The starting design is an antibody Fv set against a DUF3565 domain-containing protein from Hyphomicrobiales.

Target: MWRLVVEAPFEEDIELAVIDDEGIHALIFPCQRLSGGWANALTGEMLEVHPTHWRAWKMQRCDACDLH

Starting Fv: VH: EVQLQQSGGELAKPGASVKMSCKSSGYGFEIALFHWAKQAAGAGLEWIGYILLVQGTIAYNAAFKGKATLAADKSSSTAYMAAAALTSEDSAVYYCARHEGSYSSYWGQGTTLTVSS VL: DVLMTQAPLTLPVSLGDQASISCRSSQALSHSNGYLFLEWYLQKPGQSPALLIYKISNRASGVPDRFSGSGSGTDFTLKISRVEAEDLGVYYCFQRYNGRFTFGGGTKLEIK

Structure prediction before any mutation:
Amino acid sequence: MWRLVVEAPFEEDIELAVIDDEGIHALIFPCQRLSGGWANALTGEMLEVHPTHWRAWKMQRCDACDLH
Amino acid sequence: EVQLQQSGGELAKPGASVKMSCKSSGYGFEIALFHWAKQAAGAGLEWIGYILLVQGTIAYNAAFKGKATLAADKSSSTAYMAAAALTSEDSAVYYCARHEGSYSSYWGQGTTLTVSS
Amino acid sequence: DVLMTQAPLTLPVSLGDQASISCRSSQALSHSNGYLFLEWYLQKPGQSPALLIYKISNRASGVPDRFSGSGSGTDFTLKISRVEAEDLGVYYCFQRYNGRFTFGGGTKLEIK
């Protein structure tokens, strides 16, 4: 279930999304919460994103497929 | 459990090319990061590059730009590394690895490449 | 690219000893937002590398608690509290900073 991004943990891989009037717009790779931002958990690159919600990362491709 | 099966050992002549494969089991082939490392005899691990299909990105260690080419085919769940213009300095064991996130790292058994002198 | 320097290159120990392996990066693996993608791998004789530690200090699944990682900035350490025969091999630090990955040169742990 999607939860508010302010609640996002620091210690686990997470899925990040913007949820708005047009639907759920999720990143398609695992992310890590940093003290002042977000990183791609695979590449270690800083992300320029403003997510609204988070949930636990799942390796299952079905979640990525639902993104479109 | 994810398993990575690499192609068999190769014997090549100088100037030739080789293409190695790394077949992956498990879900999420295109959302996993595949990377490769070289280990010459008696030497340490040297990172070659990665491919991440879901982002459409390929990155290389500068030392391997022009030497190595990475590819992946989601329909066969197989990652590839090709090396061109082979010399004896390319003789090594080549490993592929699959990263699924911060804490999941799976490695193939290695492919030995021997380039004759 | 970030250069990773390990010390010592070879570490002879007796079984039951404590071992300490250092890894230094040529630039900080963190900044104001915090980057923590520093890993340790063990390559046992005749085997492929295997993940021991991720994000500086977290043990991978199945890794005994005698292994611990620590560090910050440019200086990182792997400690083994009581070396066992199954711990022999070459230890590599590894960084995943800004989309460019680098292995350290390796530290061979061997029995005296």

Every structure and outcome here comes from computer prediction, not from an experiment. Numbering runs sequentially along each chain. Binder residues are marked heavy or light, and unmarked ones are the target's.

Both chains converge on the target loop from Ala41 to Gly44. Heavy Leu33 and Leu52 rest against Leu42, heavy Tyr50 and light Phe101 meet Thr43, and light Arg96 and Gly99 hydrogen-bond to the loop's backbone. Around this, CDR-H1 reaches Trp57 and Met59, CDR-H3 reaches Asp13 and Gln32, and CDR-L1 lies along Leu34 and Ser35. Each candidate is compared with the template, the best design so far.

## Candidate 1: heavy Y50V

Heavy Tyr50 lies against Thr43. Binding computed for Y50V is weaker. Valine makes no stable contact, and light Phe101 also loses Thr43, so the tyrosine ring may help organize both chains around that residue.

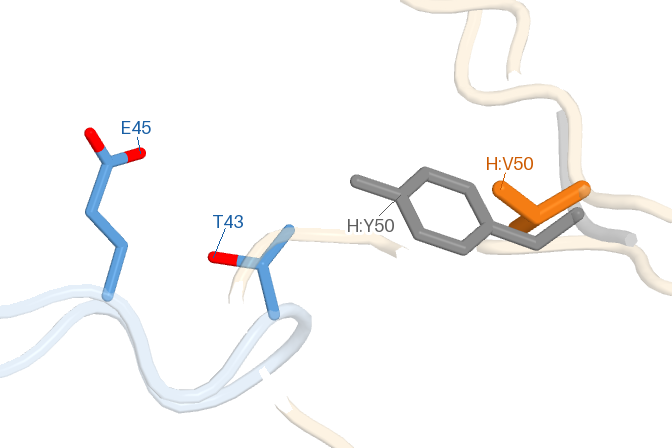
Heavy Y50V near Thr43 and Glu45, with the old side chain gray, the new one orange and target residues blue. Only one of the repeated predictions is pictured each time, with dashes for its possible hydrogen bonds; the text counts only contacts that most of the models share.

## Candidate 2: heavy L33D

Heavy Leu33 makes a hydrophobic contact with Leu42. Relative to the template, L33D seems to strongly disfavor complex formation. No reliable pose emerges, plausibly because burying a carboxylate against leucine costs hydration and offers no polar partner.

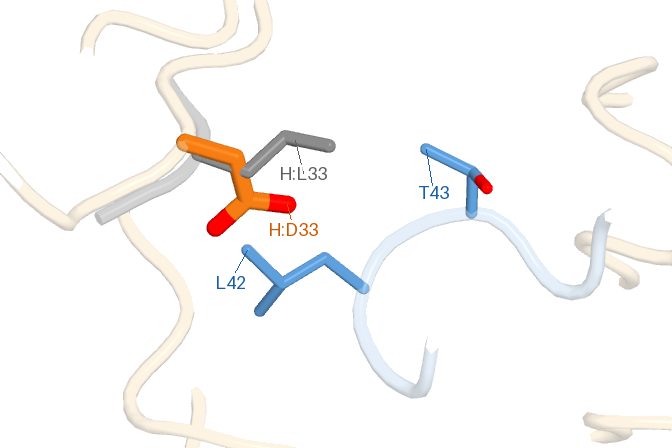
Heavy L33D near Leu42 and Thr43.

## Candidate 3: heavy E100K and S102L

Heavy Glu100 contacts Met59, while heavy Ser102 hydrogen-bonds to Asp13 and Gln32. The model predicts severely impaired binding and cannot place the Fv with confidence. Either the charge reversal or the exchange of a small hydroxyl for a greasy branch could be responsible.

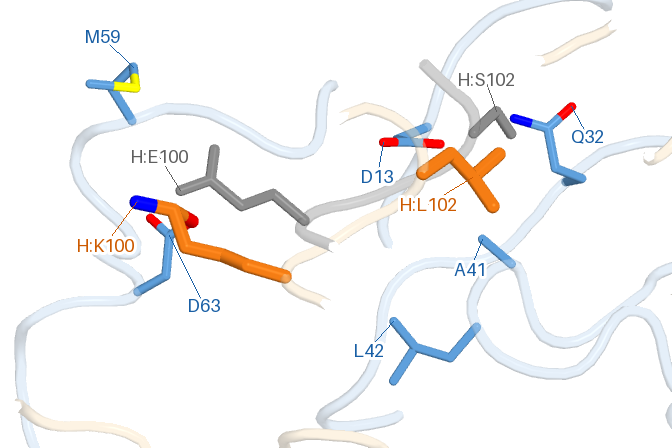
Heavy E100K and S102L with Asp13, Gln32 and Met59.

## Candidate 4: heavy Y50P and light G34F

Heavy Tyr50 meets Thr43, and light Gly34 grazes Leu34 and Ser35. Computed binding is much weaker. Neither replacement holds a target contact, and light Ser32 loses its backbone bond to Ser35. Losing the tyrosine probably hurts again, though either mutation could also distort its backbone.

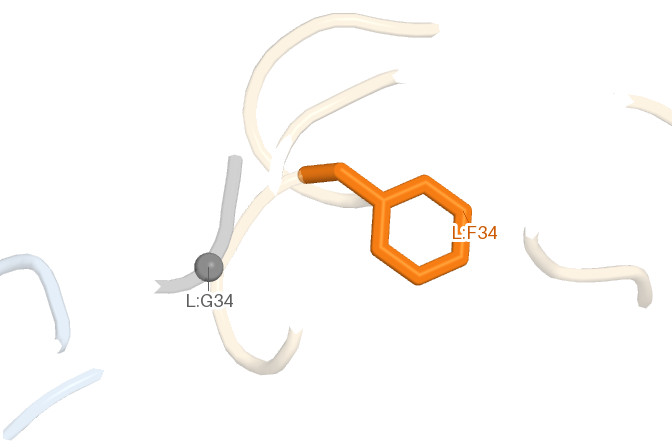
Light G34F, with the old binder overlaid on the new pose and no target residue close enough to draw.

## Candidate 5: heavy I31K

Heavy Ile31 sits against Trp57 and Met59. In the prediction, I31K favors complex formation, and it enters the template. Lysine keeps Trp57 but gives up Met59. Its long chain can lie along an aromatic ring with the charge in solvent, but no new contact explains the gain.

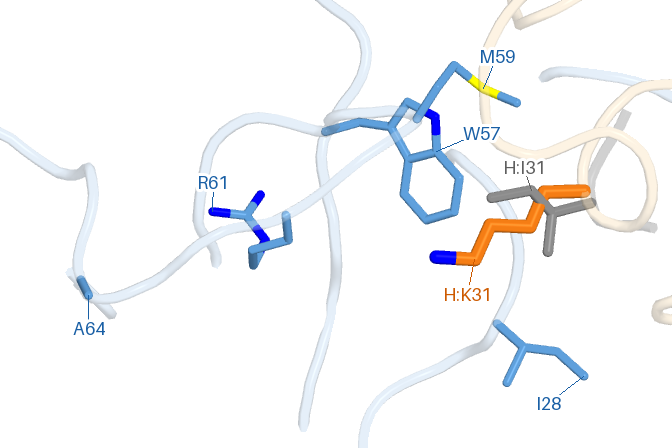
Heavy I31K near Ile28, Trp57 and Met59.

## Candidate 6: heavy G101F

Heavy Gly101 only brushes Asp13, Pro30, Ala41 and Leu42. The modelled result is severely impaired binding. Phenylalanine reaches Phe29, Pro30, Leu42 and Trp57, but the pose shifts: heavy Tyr27 loses Gln60, heavy Lys31 loses Trp57 and heavy Leu52 loses Leu42. New polar contacts do not compensate, which suggests the original fit has no room for a ring.

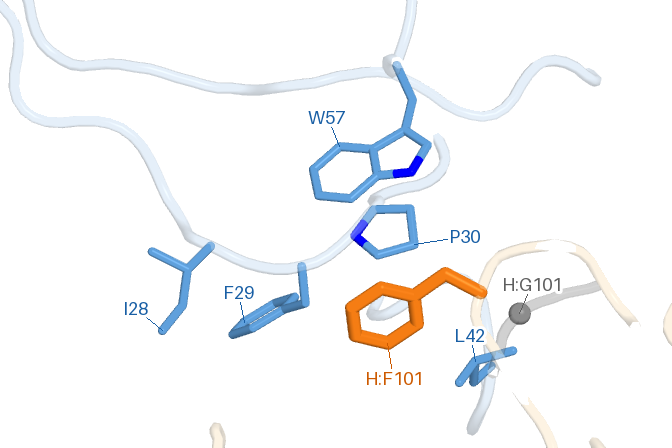
Heavy G101F near Phe29, Pro30, Leu42 and Trp57, with the old binder overlaid on the new pose.

## Candidate 7: heavy Y103F and light L36F

Heavy Tyr103 leans on Asp13, and light Leu36 has no consistent partner. Computed binding is essentially unaltered, so the template stays. Heavy Phe103 touches Glu12 and Asp13, while light Phe36 finds nothing. The tyrosine hydroxyl appears dispensable.

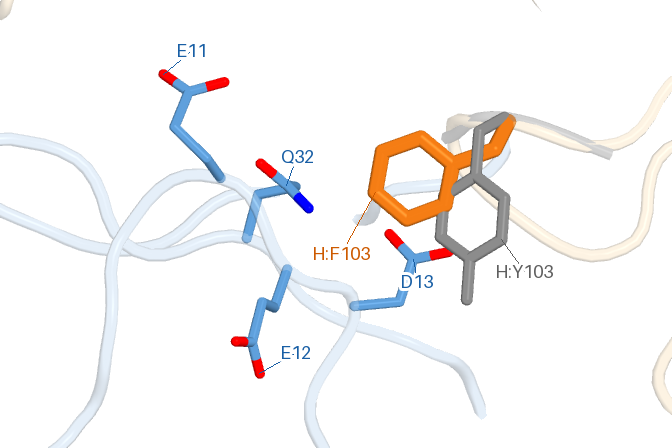
Heavy Y103F near Glu12 and Asp13.

## Candidate 8: heavy A32V, E100L and S102N

Heavy Ala32 skims Met59, heavy Glu100 rests on it, and heavy Ser102 bonds to Asp13 and Gln32. This combination is predicted to strongly disfavor the complex. Asparagine keeps the Asp13 bonds and touches Ala41 but drops Gln32, leucine makes only glancing contacts, and valine makes none. Evidently the Asp13 bonds alone are not enough, though no single mutation can be blamed.

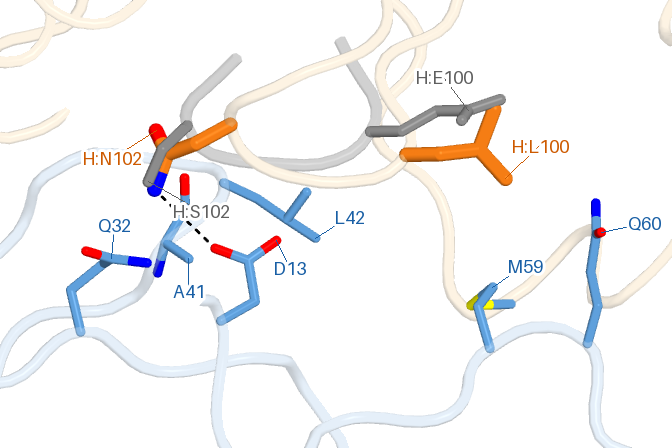
Heavy S102N and E100L with Asp13, Gln32, Ala41 and Met59.

## Candidate 9: heavy K31T and R98H

Heavy Lys31 lies along Trp57, and heavy Arg98 is marginally in touch with Met59. Model output points to badly impaired binding. Threonine merely grazes Ile28 and Leu42, histidine has no stable contact, and heavy Glu100 loses Met59. The shorter side chains may loosen this flank, despite new light-chain hydrogen bonds elsewhere.

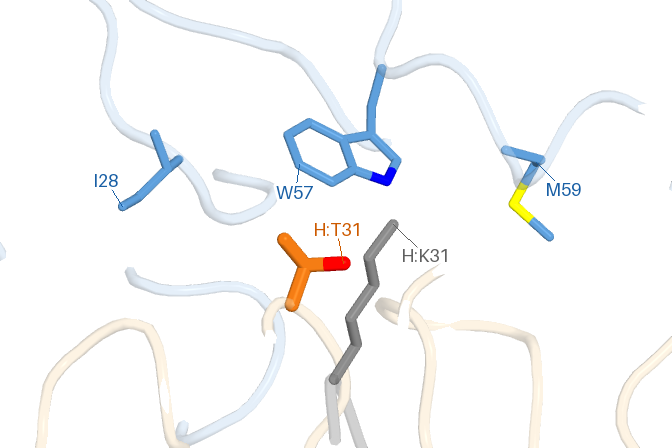
Heavy K31T near Ile28, Trp57 and Met59.

## Candidate 10: heavy Y27E and S102P

Heavy Tyr27 contacts Gln60, and heavy Ser102 bonds to Asp13 and Gln32. Computed binding is far weaker. Glutamate hardly reaches Met59 and Gln60, and proline touches Asp13 without hydrogen-bonding. Proline has neither a backbone NH nor a hydroxyl, a likely cost, although its effect is not isolated.

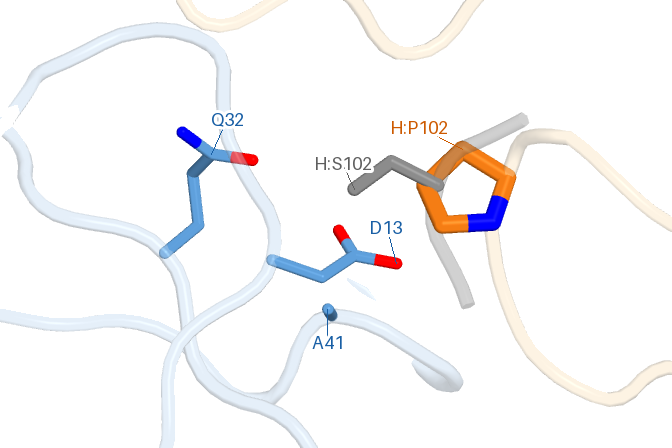
Heavy S102P near Asp13, Gln32 and Ala41.

## Candidate 11: heavy G56D, heavy H99I and light Y35N

Heavy Gly56 has no regular partner, heavy His99 brushes Leu42, and light Tyr35, in the current template, only grazes Leu34. Together the mutations are predicted to favor complex formation, and all are carried forward. Each new residue is about as peripheral as the old one, so the contacts neither explain the gain nor assign credit.

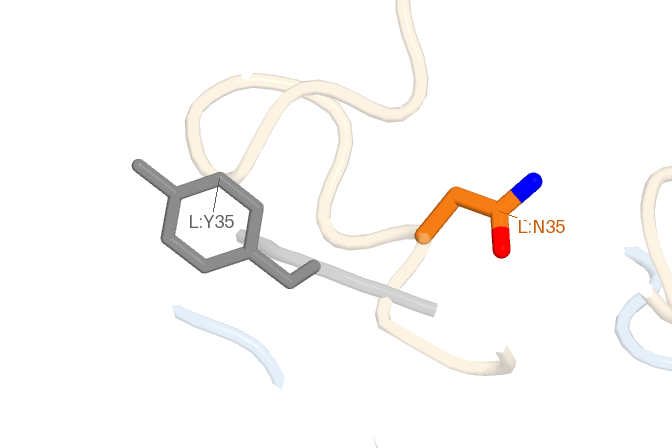
Light Y35N, with no target residue close enough to draw.

## Candidate 12: heavy A32L and S102A

Heavy Ala32 sits at the edge of Met59, and heavy Ser102 bonds to Asp13 and Gln32. The model predicts impaired binding. Leucine gains Met59 as heavy Glu100 loses it. Alanine keeps the backbone bond to Asp13 and touches Gln32, but cannot make the side-chain bonds. The missing hydroxyl may outweigh the added packing.

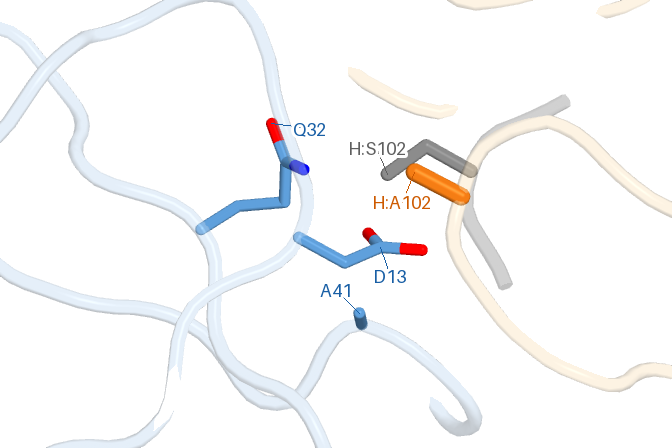
Heavy S102A near Asp13, Gln32 and Ala41.

## Candidate 13: heavy Y103S and light L29P

Heavy Tyr103 rests against Asp13, while light Leu29 has no lasting target contact. Computed binding is tighter, and both mutations join the template. Serine hardly touches Asp13, and proline stays out of contact. Light Asn33 gains a hydrogen bond to Ser35, perhaps because proline reshapes CDR-L1, though either mutation could drive the gain. Heavy Ser102 loses its Gln32 bond, so that one appears expendable.

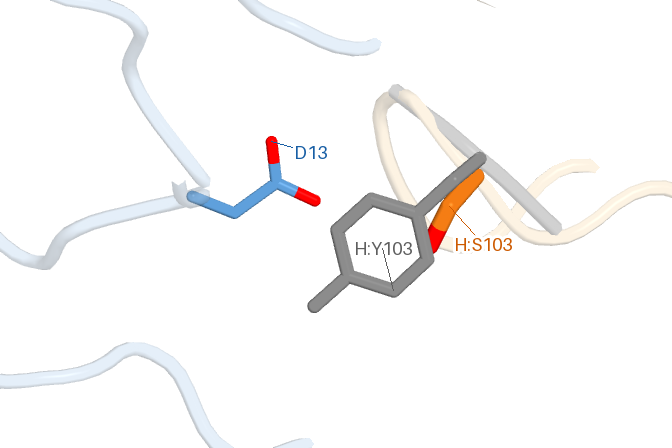
Heavy Y103S beside Asp13.

## Candidate 14: heavy Y27F, heavy L33I and light K55D

Heavy Tyr27 meets Gln60, heavy Leu33 meets Leu42, and light Lys55 bonds to Gln32 and the Glu11 backbone. Against the template, this set seems to strongly disfavor the complex. Both heavy replacements keep their partners. Aspartate still bonds to Gln32 but loses Glu11, and light Asn33 loses Leu34 and its bond to Ser35. A negative charge near acidic Glu11, Glu12 and Asp13 is the likeliest culprit, but is not tested alone.

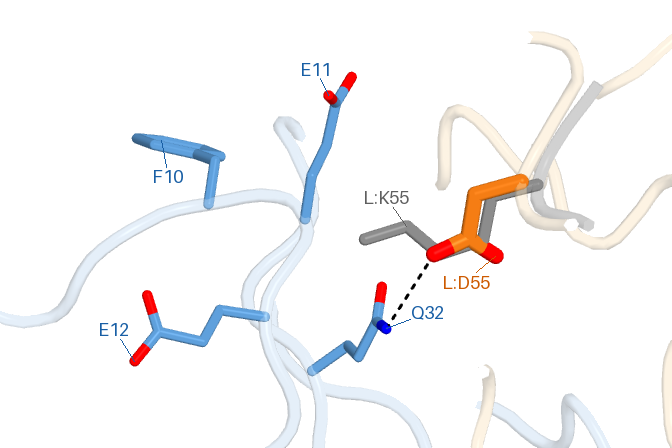
Light K55D near Glu11, Glu12 and Gln32.

## Candidate 15: heavy Y27H, heavy I99V and light F101V

Heavy Tyr27 contacts Gln60, heavy Ile99 skims Leu42, and light Phe101 covers Thr43. Modelled binding is impaired. Histidine adds a hydrogen bond to Gln60 and heavy Val99 still skims Leu42, but light Val101 falls short of Thr43. That lost ring contact is a plausible cause.

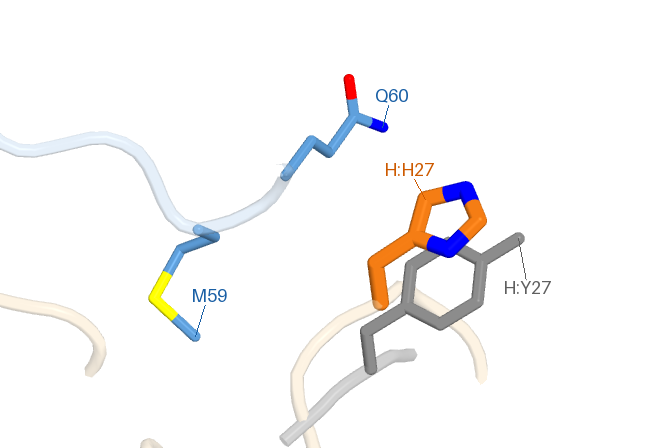
Heavy Y27H near Met59 and Gln60.

## Candidate 16: heavy A32M and light G99T

Heavy Ala32 grazes Met59, and light Gly99 pairs with Thr43, backbone to backbone. Computed binding is weaker. Methionine remains peripheral. Threonine keeps the Thr43 bond and touches Glu45, but neighboring light Asn98 loses its backbone bond to Gly44. Glycine may permit a loop shape that makes both bonds, though the mutations are not separated.

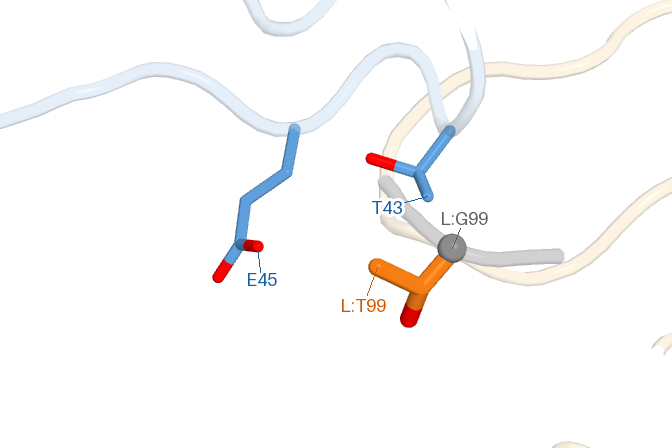
Light G99T near Thr43 and Glu45.

## Candidate 17: light F101Y

Light Phe101 presses against Thr43. F101Y is predicted to disfavor complex formation. Tyrosine hydrogen-bonds to the Leu42 backbone but gives up the Thr43 packing. Like the valine variant, this suggests that covering Thr43 is what counts, and a new hydrogen bond does not replace it.

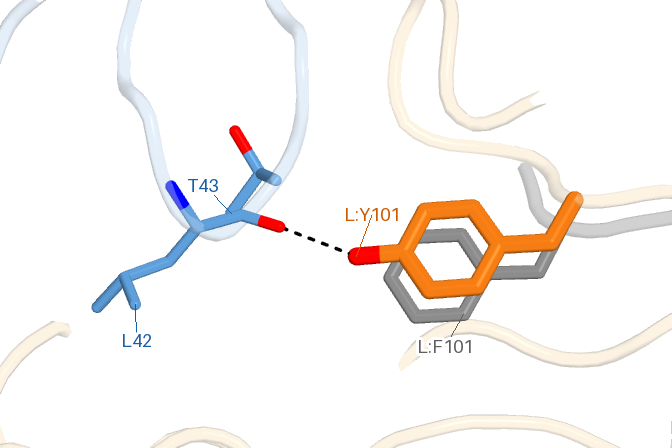
Light F101Y near Leu42 and Thr43.

## Candidate 18: heavy Y27I

Heavy Tyr27 lies against Gln60. Model output shows roughly unaltered binding, and the template is retained. Isoleucine touches both Met59 and Gln60, and heavy Lys31 picks up Met59. This edge apparently does not require an aromatic ring.

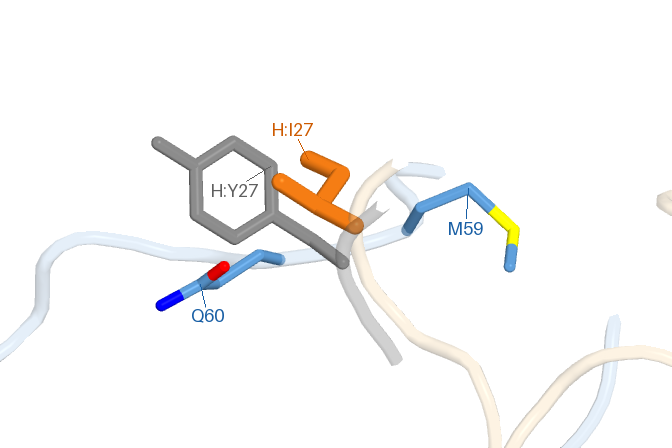
Heavy Y27I near Met59 and Gln60.

## What the predictions favor

The best design is candidate 13, carrying heavy I31K, G56D, H99I and Y103S with light L29P and Y35N. Its interface is confidently modelled, and its predicted binding is far better than the start's.

Final Fv: VH: EVQLQQSGGELAKPGASVKMSCKSSGYGFEKALFHWAKQAAGAGLEWIGYILLVQDTIAYNAAFKGKATLAADKSSSTAYMAAAALTSEDSAVYYCARIEGSSSSYWGQGTTLTVSS VL: DVLMTQAPLTLPVSLGDQASISCRSSQAPSHSNGNLFLEWYLQKPGQSPALLIYKISNRASGVPDRFSGSGSGTDFTLKISRVEAEDLGVYYCFQRYNGRFTFGGGTKLEIK

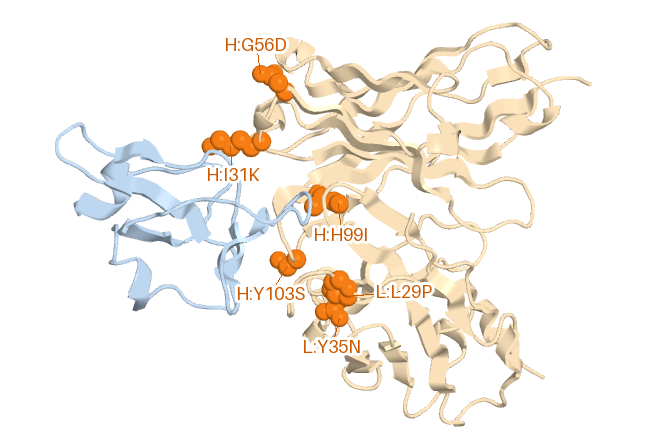
The final complex, with the target pale blue, the binder pale orange and side chains that differ from the start as orange spheres.

The predictions favor a close, largely nonpolar fit around Leu42 and Thr43, using leucine at heavy 33 and 52, tyrosine at heavy 50 and phenylalanine at light 101. Light Arg96, Asn98 and Gly99 secure the same loop through its backbone.

On the flanks, they favor lysine at heavy 31 beside Trp57 and, from combined mutations only, heavy Glu100 against Met59, a small hydrogen-bond donor at heavy 102 for Asp13, and light Lys55 near the acidic loop. Heavy 27 and 103 are more tolerant.

They argue against charge beside Leu42, bulk at heavy 101, losing the rings on Thr43 and, less certainly, an acid at light 55 or larger residues at heavy 32. Extra contacts are not expected to help when they displace this core.